# A nanobody against the helical face of ribosomal protein uS15

The target was bacterial uS15, a protein of the small ribosomal subunit. The site lay mostly along its helices, where nonpolar side chains sat among several arginines. The structures and the rankings all came from computed predictions of the interface, not from measurement.

Target sequence: MITKEEKQELVDRFGNGPDDTGTPEVQIAIFTKRIQRLTEHLKEHPNDNSTRHGLLDLVGKRRRLLNYLEDNEIERYRSIRDELELRK

Starting nanobody (VHH): QWQLVESGGGLVQAGGSLRLSCTASGFTSRIYAMGWYRQTAGNEREWVAFILKLGAIVYADSVKGRFTISRDNAKNTVYLQMNSLKPEDTAVYYCAALINTKWLDIHWGQGTPVTVSS

A model of the two together, with the target as the first chain:
Amino acid sequence: MITKEEKQELVDRFGNGPDDTGTPEVQIAIFTKRIQRLTEHLKEHPNDNSTRHGLLDLVGKRRRLLNYLEDNEIERYRSIRDELELRK
Amino acid sequence: QWQLVESGGGLVQAGGSLRLSCTASGFTSRIYAMGWYRQTAGNEREWVAFILKLGAIVYADSVKGRFTISRDNAKNTVYLQMNSLKPEDTAVYYCAALINTKWLDIHWGQGTPVTVSS
């Protein structure tokens, strides 16, 4: 789904070090990339319910992390929201 | 601004039924899908059932065959008919809307408690 190189790029960009996959921003970024890929997949395969199940799981997990930042770290929340929208 | 308004929760005995409803208002043209998540005590919020704008429906395995989601487009309302309820279905049920933005976002309602007693 997401390549090792793509994951490392997100860790480098949003993490606090080269092995930091636990920072909320890193996780949100990884989930966002996976969500985009699953959404693109569903355009080509609209009957793939297994992919829809995975998409709903990821969207829920990402929103939980976004809510955590919004409630506890408002400036980090605003920063990742802006960054996600600029990826287009 | 838009909002989700939920109703229909309550207390029911095992084997019973409840019908949840959720009405969306405001900028509803951006809604890609509507449905429900639920949260049991001590656990993460999990998705239950969704109906997409184009009509596709998905259910979580734990509720398939017992729950039915439907939509009234004239009222911007989705319904969750919950039959053959089990104590394990006890949770706060959150109406949810997936917003069709560039990164696909979700908004949850306030939640409606459902308690299934044995």

Residues were numbered sequentially along each chain, without an antibody numbering scheme. At the start, the binder's CDR2 lay against target R52, H53 and L56, its CDR3 reached target I35 and the stretch from L55 to L66, and its framework touched the same face. Each round altered the best design so far, the parent, and was compared with it.

## The two loops along the helix

Round 1 made I57N/I106Y. Binder I57, in CDR2, had no steady target contact, while I106, in CDR3, rested against target V59 and R63 and made a backbone hydrogen bond to R63. The variant ranked better and became the parent, carrying both substitutions forward.

Y106 lay on target V59 and G60 and hydrogen-bonded to the backbone of L56, while N57 only grazed target R52. Binder Y37 lost its contacts with L56 and G60, as though one tyrosine had displaced the other, and W47 no longer packed against target D57. Elsewhere, binder Y32 met target L55, K102 met target E85, and A56 gained a backbone hydrogen bond to target R52. The improvement could not be assigned to either substitution alone.

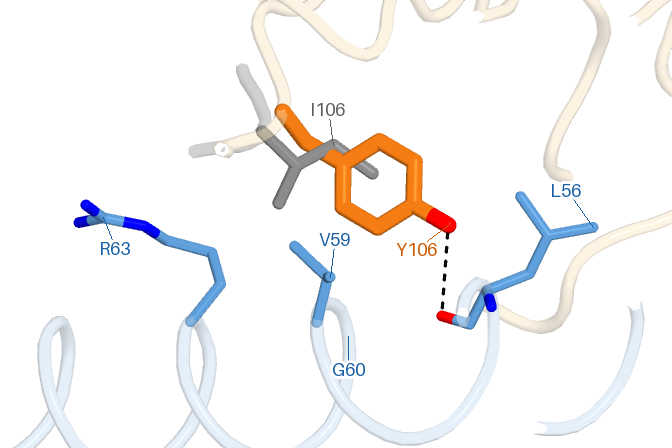
I106Y beside target L56, V59, G60 and R63, with the old side chain in gray, the new one in orange and target residues in blue. Here and below, any dashes link polar atoms that lie close in one sampled model; the text follows the consensus of the predictions, so the two can differ.

Round 2 changed CDR3 with W103D/Y106P. The binder's W103 spread across target R62, L66, R81 and L84, and Y106 touched target L56, V59 and G60. This pair ranked far worse, and the binder could not be placed reliably. Removing two aromatic rings probably cost much buried surface, and proline may also have distorted the loop, but the effects were not separated.

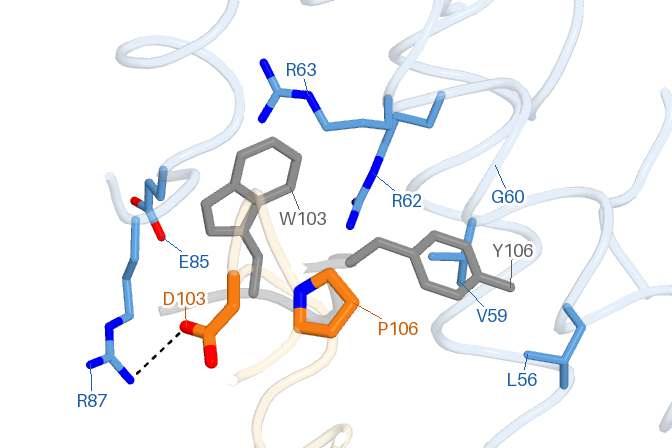
W103D/Y106P with target L56, V59, G60, R62, R63, E85 and R87.

## CDR2 and the middle of the site

In round 3, L54F/G55R altered the tip of CDR2, where L54 leaned on target P46 and G55 lightly brushed target P46, N47 and R52. The result ranked far worse than the parent and gave no dependable pose. An arginine near target R52 could have been repelled, or the tip may have lacked room for two larger residues.

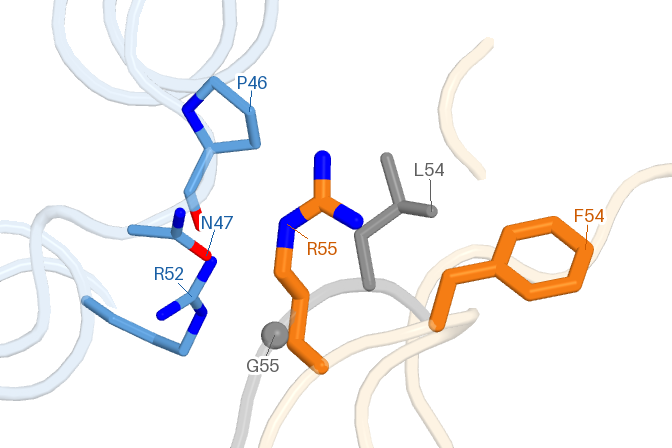
L54F/G55R near target P46, N47 and R52.

Round 4 tried Y59L at the end of CDR2, replacing a tyrosine that only skimmed target H53. It ranked far worse, with the binder's position left uncertain. So faint a contact did not explain the loss; the ring may instead have supported the nanobody's own structure.

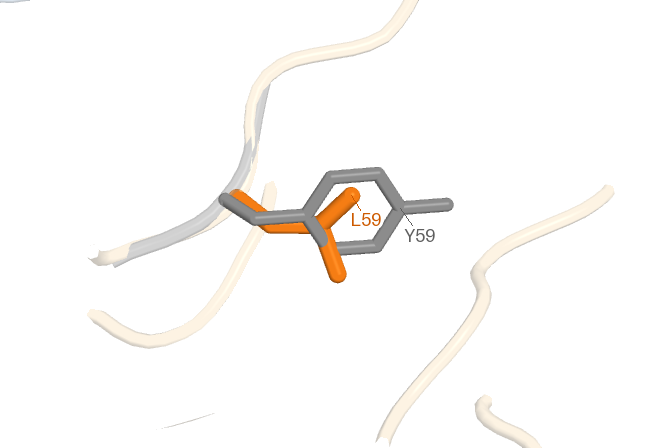
Y59L laid onto the parent's pose, with no target residue close enough to be drawn.

Round 5 made L98F in CDR3, where the leucine sat against target V59. The variant ranked worse. F98 still touched V59, but the pose shifted. Binder Y37 recovered its hydrogen bond to the target L56 backbone, and E44 and W47 settled against target K61 and D57, respectively. In exchange, binder Y32 left target L55, V58 left target H53, and A56 lost its bond to target R52. The larger ring seemed to fit only by moving the binder, partly at the expense of CDR2.

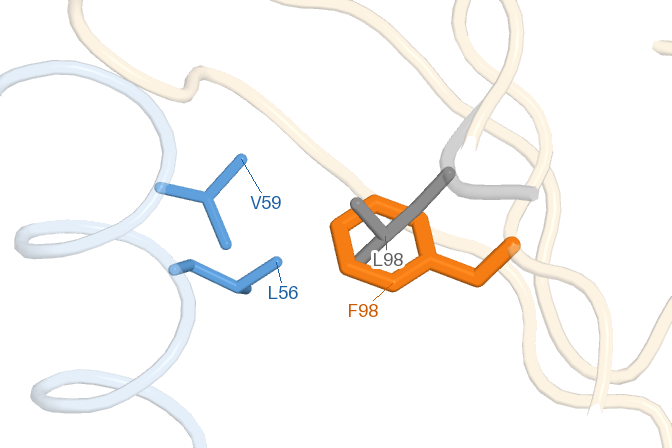
L98F beside target L56 and V59.

Round 6 introduced G55Y alone, at the binder glycine that lay just within reach of target P46, N47 and R52. The design ranked far worse, and no convincing pose emerged. Glycine takes little space and allows backbone angles that other residues resist, so tyrosine probably either crowded the target or strained the CDR2 turn.

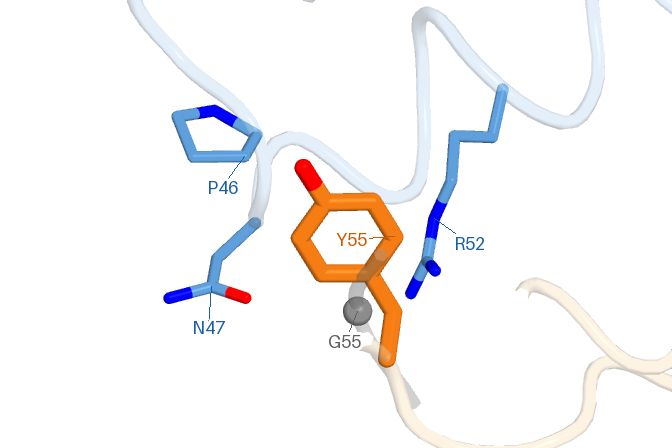
G55Y with target P46, N47 and R52.

## The loop tips and their flanks

Round 7 put K102P/L104F into CDR3. Binder K102 lay against target E85, formed a salt bridge with it and made a backbone hydrogen bond to target K88. L104 touched target L55 and made a backbone hydrogen bond to R62. Together the substitutions ranked far worse, leaving no trustworthy contacts to inspect. Proline removed the charge needed for the salt bridge and would have restricted the backbone, while phenylalanine may have been too bulky. Either could have accounted for the drop.

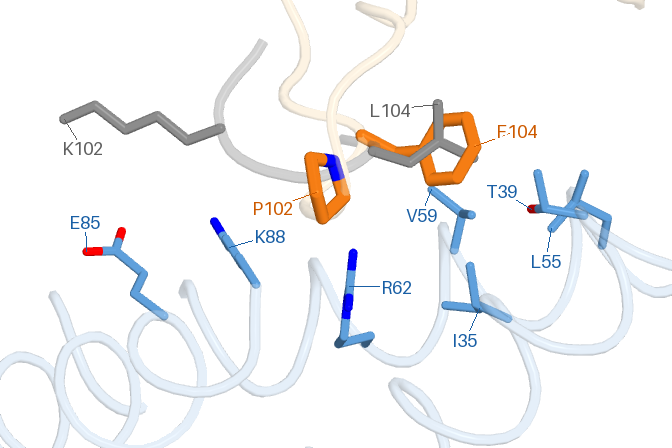
K102P/L104F among target I35, T39, L55, V59, R62, E85 and K88.

Round 8 returned to CDR2 with G55E/A56K. Next to the glycine's glancing contacts with target P46, N47 and R52, binder A56 made a backbone hydrogen bond to R52. This variant ranked worse, and its placement was unresolved. Glutamate could in principle have paired with target R52, but any such benefit was apparently outweighed by putting two long side chains into a compact turn.

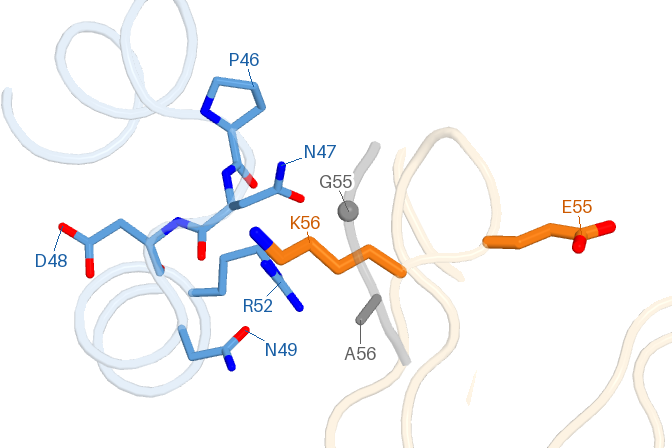
G55E/A56K laid onto the parent's pose, with target P46, N47, D48, N49 and R52.

The substitution in round 9 was V58P, at a CDR2 valine nestled against target R52 and H53. It ranked far worse and yielded no reliable complex. Proline is close to valine in size, so the likelier problem was its backbone, which lacks an amide hydrogen and could have disrupted the strand leaving the loop.

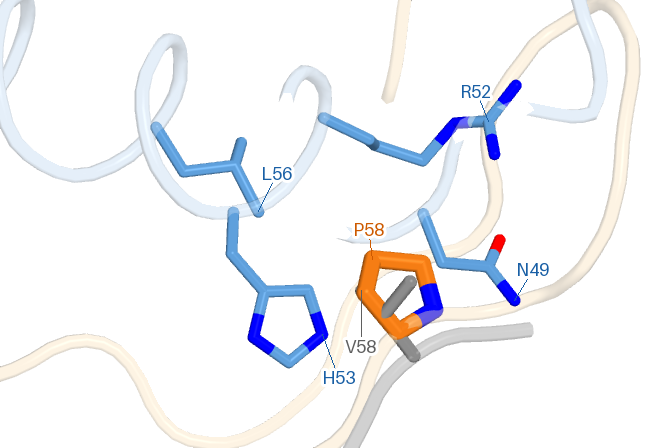
V58P beside target N49, R52, H53 and L56.

Round 10 tested L104Y by itself, replacing the CDR3 leucine that contacted target L55 and had a backbone hydrogen bond to R62. The tyrosine ranked worse, and the binder's pose was uncertain. A rigid ring with a polar tip probably suited this nonpolar spot less well than leucine did. That reading also fitted round 7, although phenylalanine was never tried there alone.

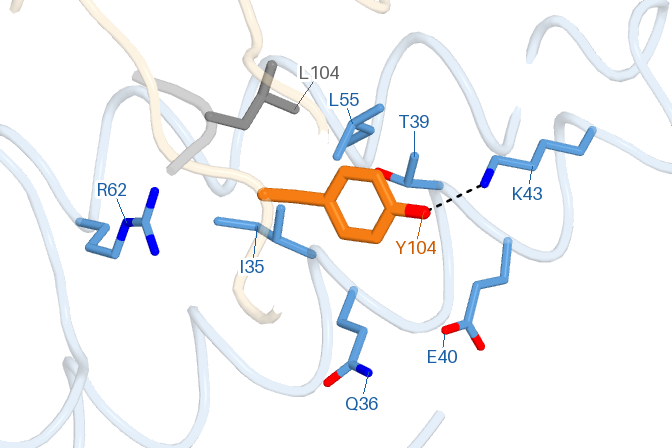
L104Y with target I35, Q36, T39, E40, K43, L55 and R62.

## The patch around target R52 and L56

Round 11 combined L52E/G55Q in CDR2. Binder L52 rested on target R52, and G55 lay at the fringe of target P46, N47 and R52. The combination ranked far worse, with no well-defined pose. An acid near the arginine again failed to help, perhaps because position 52 needed nonpolar packing. Losing the glycine could also have been enough, since every variant that replaced it fell behind.

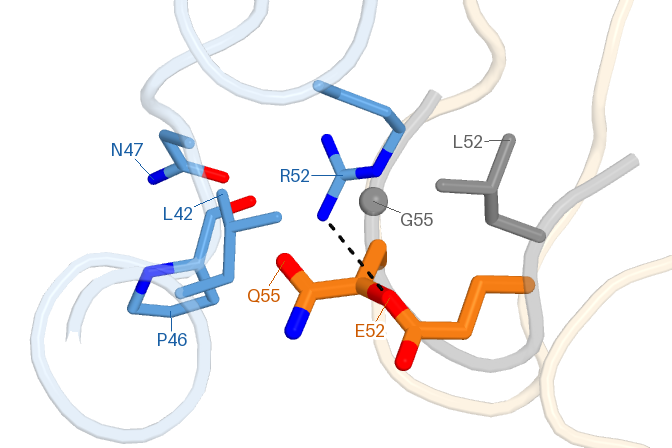
L52E/G55Q near target L42, P46, N47 and R52.

Round 12 changed both loops through F50L/D105R. Binder F50 covered target L56, and D105 formed a salt bridge with target R63. Against the parent it ranked far worse, and its interface could not be modelled with confidence. The charge reversal would have set one arginine against another, and the smaller residue at 50 may have left L56 less covered. Their shares of the loss remained unknown.

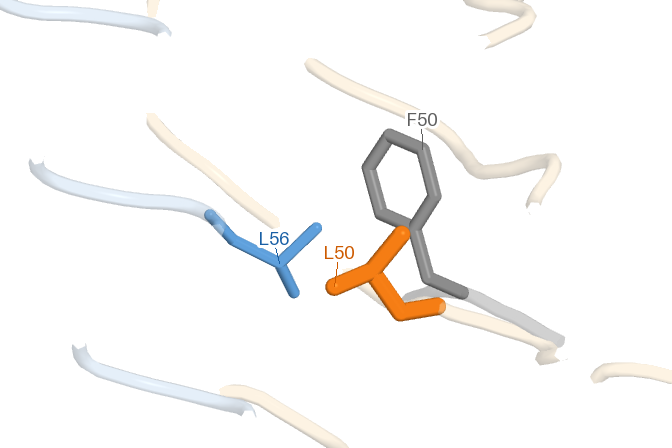
F50L laid onto the parent's pose, beside target L56.

Round 13 made the single substitution L52F, at the CDR2 leucine lying on target R52. This design ranked better and took over as the parent. F52 kept the contact with R52 and also reached target L56, while binder V58 picked up target N49. Binder A56 lost its backbone bond to R52, and W103 lost contact with target L66. The ring probably helped by spanning the arginine and the nearby leucine, offering a flat, nonpolar face suited to both.

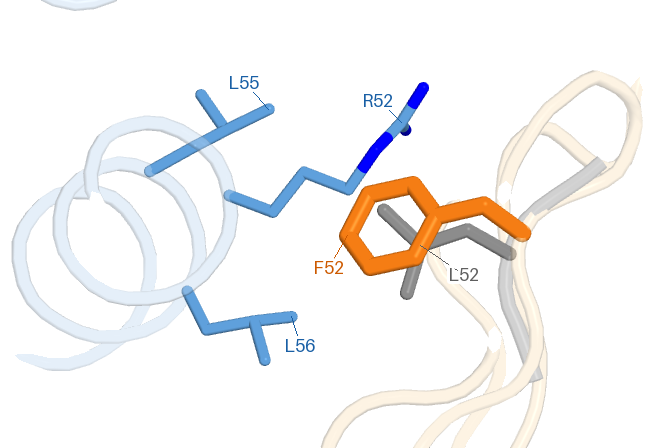
L52F with target R52, L55 and L56.

Round 14 followed with F52V, exchanging the ring that touched target R52 and L56 for a short, branched side chain. Valine ranked far worse and produced no credible pose. With phenylalanine ahead of leucine and valine well behind phenylalanine, this position appeared to need reach and surface area as well as nonpolar character.

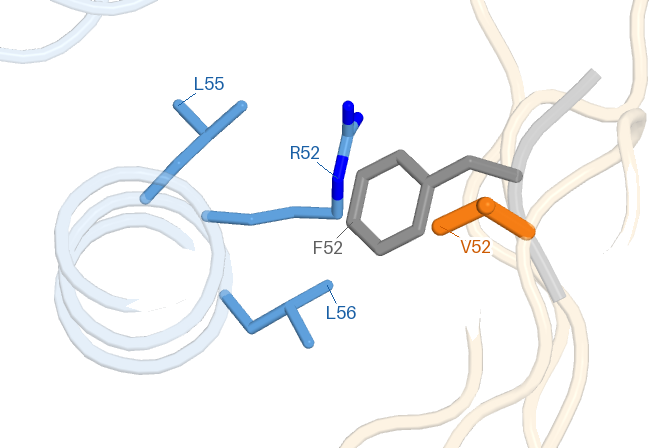
F52V with target R52, L55 and L56.

## The surface around target V59

Round 15 made Y106L in CDR3. The tyrosine lay over target V59 and G60 and hydrogen-bonded to the backbone of target L56. The leucine variant ranked better and was carried forward.

L106 packed against target V59 and R63 and made a backbone hydrogen bond to R63, as the original isoleucine had. Binder Y37 regained target G60 and its bond to the L56 backbone, and W47 again lay against target D57, although Y32 left target L55. Leucine probably covered V59 while leaving room for the framework tyrosine. This was also a reason not to credit Y106 for round 1, where N57 had arrived with it.

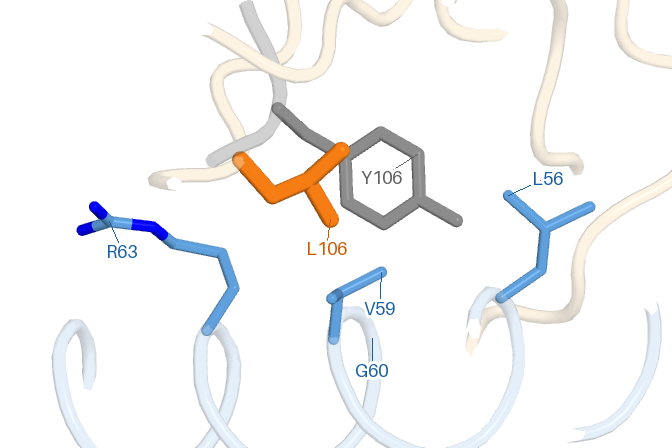
Y106L beside target L56, V59, G60 and R63.

Round 16 paired L54D/L98V. In this parent, binder L54 made a backbone hydrogen bond to target R52, and L98 rested on target V59. The variant ranked about the same, so the parent was kept. D54 formed a salt bridge with R52, whereas V98 scarcely reached target L56 and V59. Binder Y32 and A56 gained packing against target L55 and R52, respectively, and W103 lost a hydrogen bond to target E85. The new charge pair may have offset looser packing, or both substitutions may have been nearly neutral.

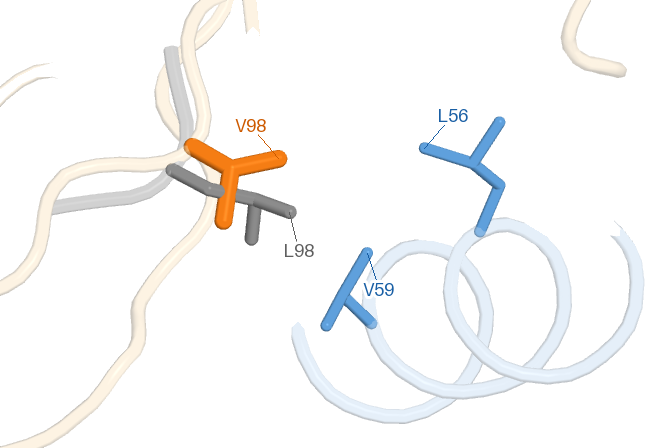
L98V near target L56 and V59.

## The whole interface

The best design came from round 15 and differed from the start by L52F/I57N/I106L. It ranked far better than the starting nanobody, although confidence in its predicted interface was only moderate.

Final nanobody: QWQLVESGGGLVQAGGSLRLSCTASGFTSRIYAMGWYRQTAGNEREWVAFIFKLGANVYADSVKGRFTISRDNAKNTVYLQMNSLKPEDTAVYYCAALINTKWLDLHWGQGTPVTVSS

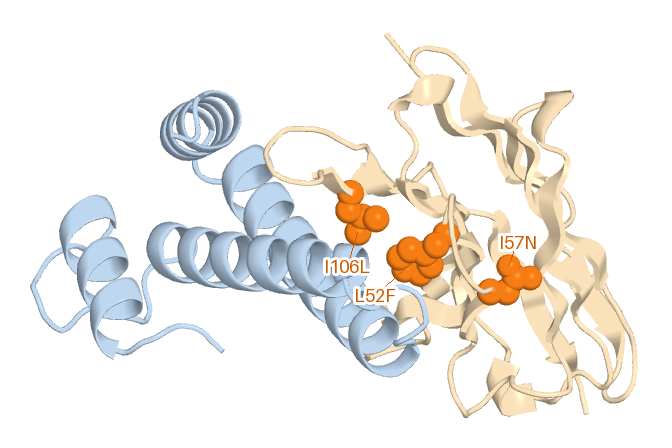
The final complex, with the target in pale blue, the binder in pale orange and the side chains that differ from the start as orange spheres.

The predictions favored a binder that covered the target's nonpolar L55, L56 and V59 while engaging the surrounding arginines. In CDR2, the clearest preference was for an aromatic ring at 52, against target R52, L55 and L56, with F50 and V58 packing alongside. In CDR3, leucine outranked the aromatic residues tried at 98, 104 and 106. Binder W103 provided a broad ring against target R62, L66, L84 and E85, and D105 provided an acid for target R63, though neither was tested alone. The framework contributed through residues that were never varied: Y37 on target L56 and G60, W47 on target H53, L56 and D57, W108 on target R63, and E44 paired with target R64.

The predictions also favored keeping binder G55 and Y59, despite their faint contacts. They disfavored a small side chain at binder position 52 and proline at 58, and, on the weaker evidence of paired substitutions, prolines in CDR3 and a positive charge at 105.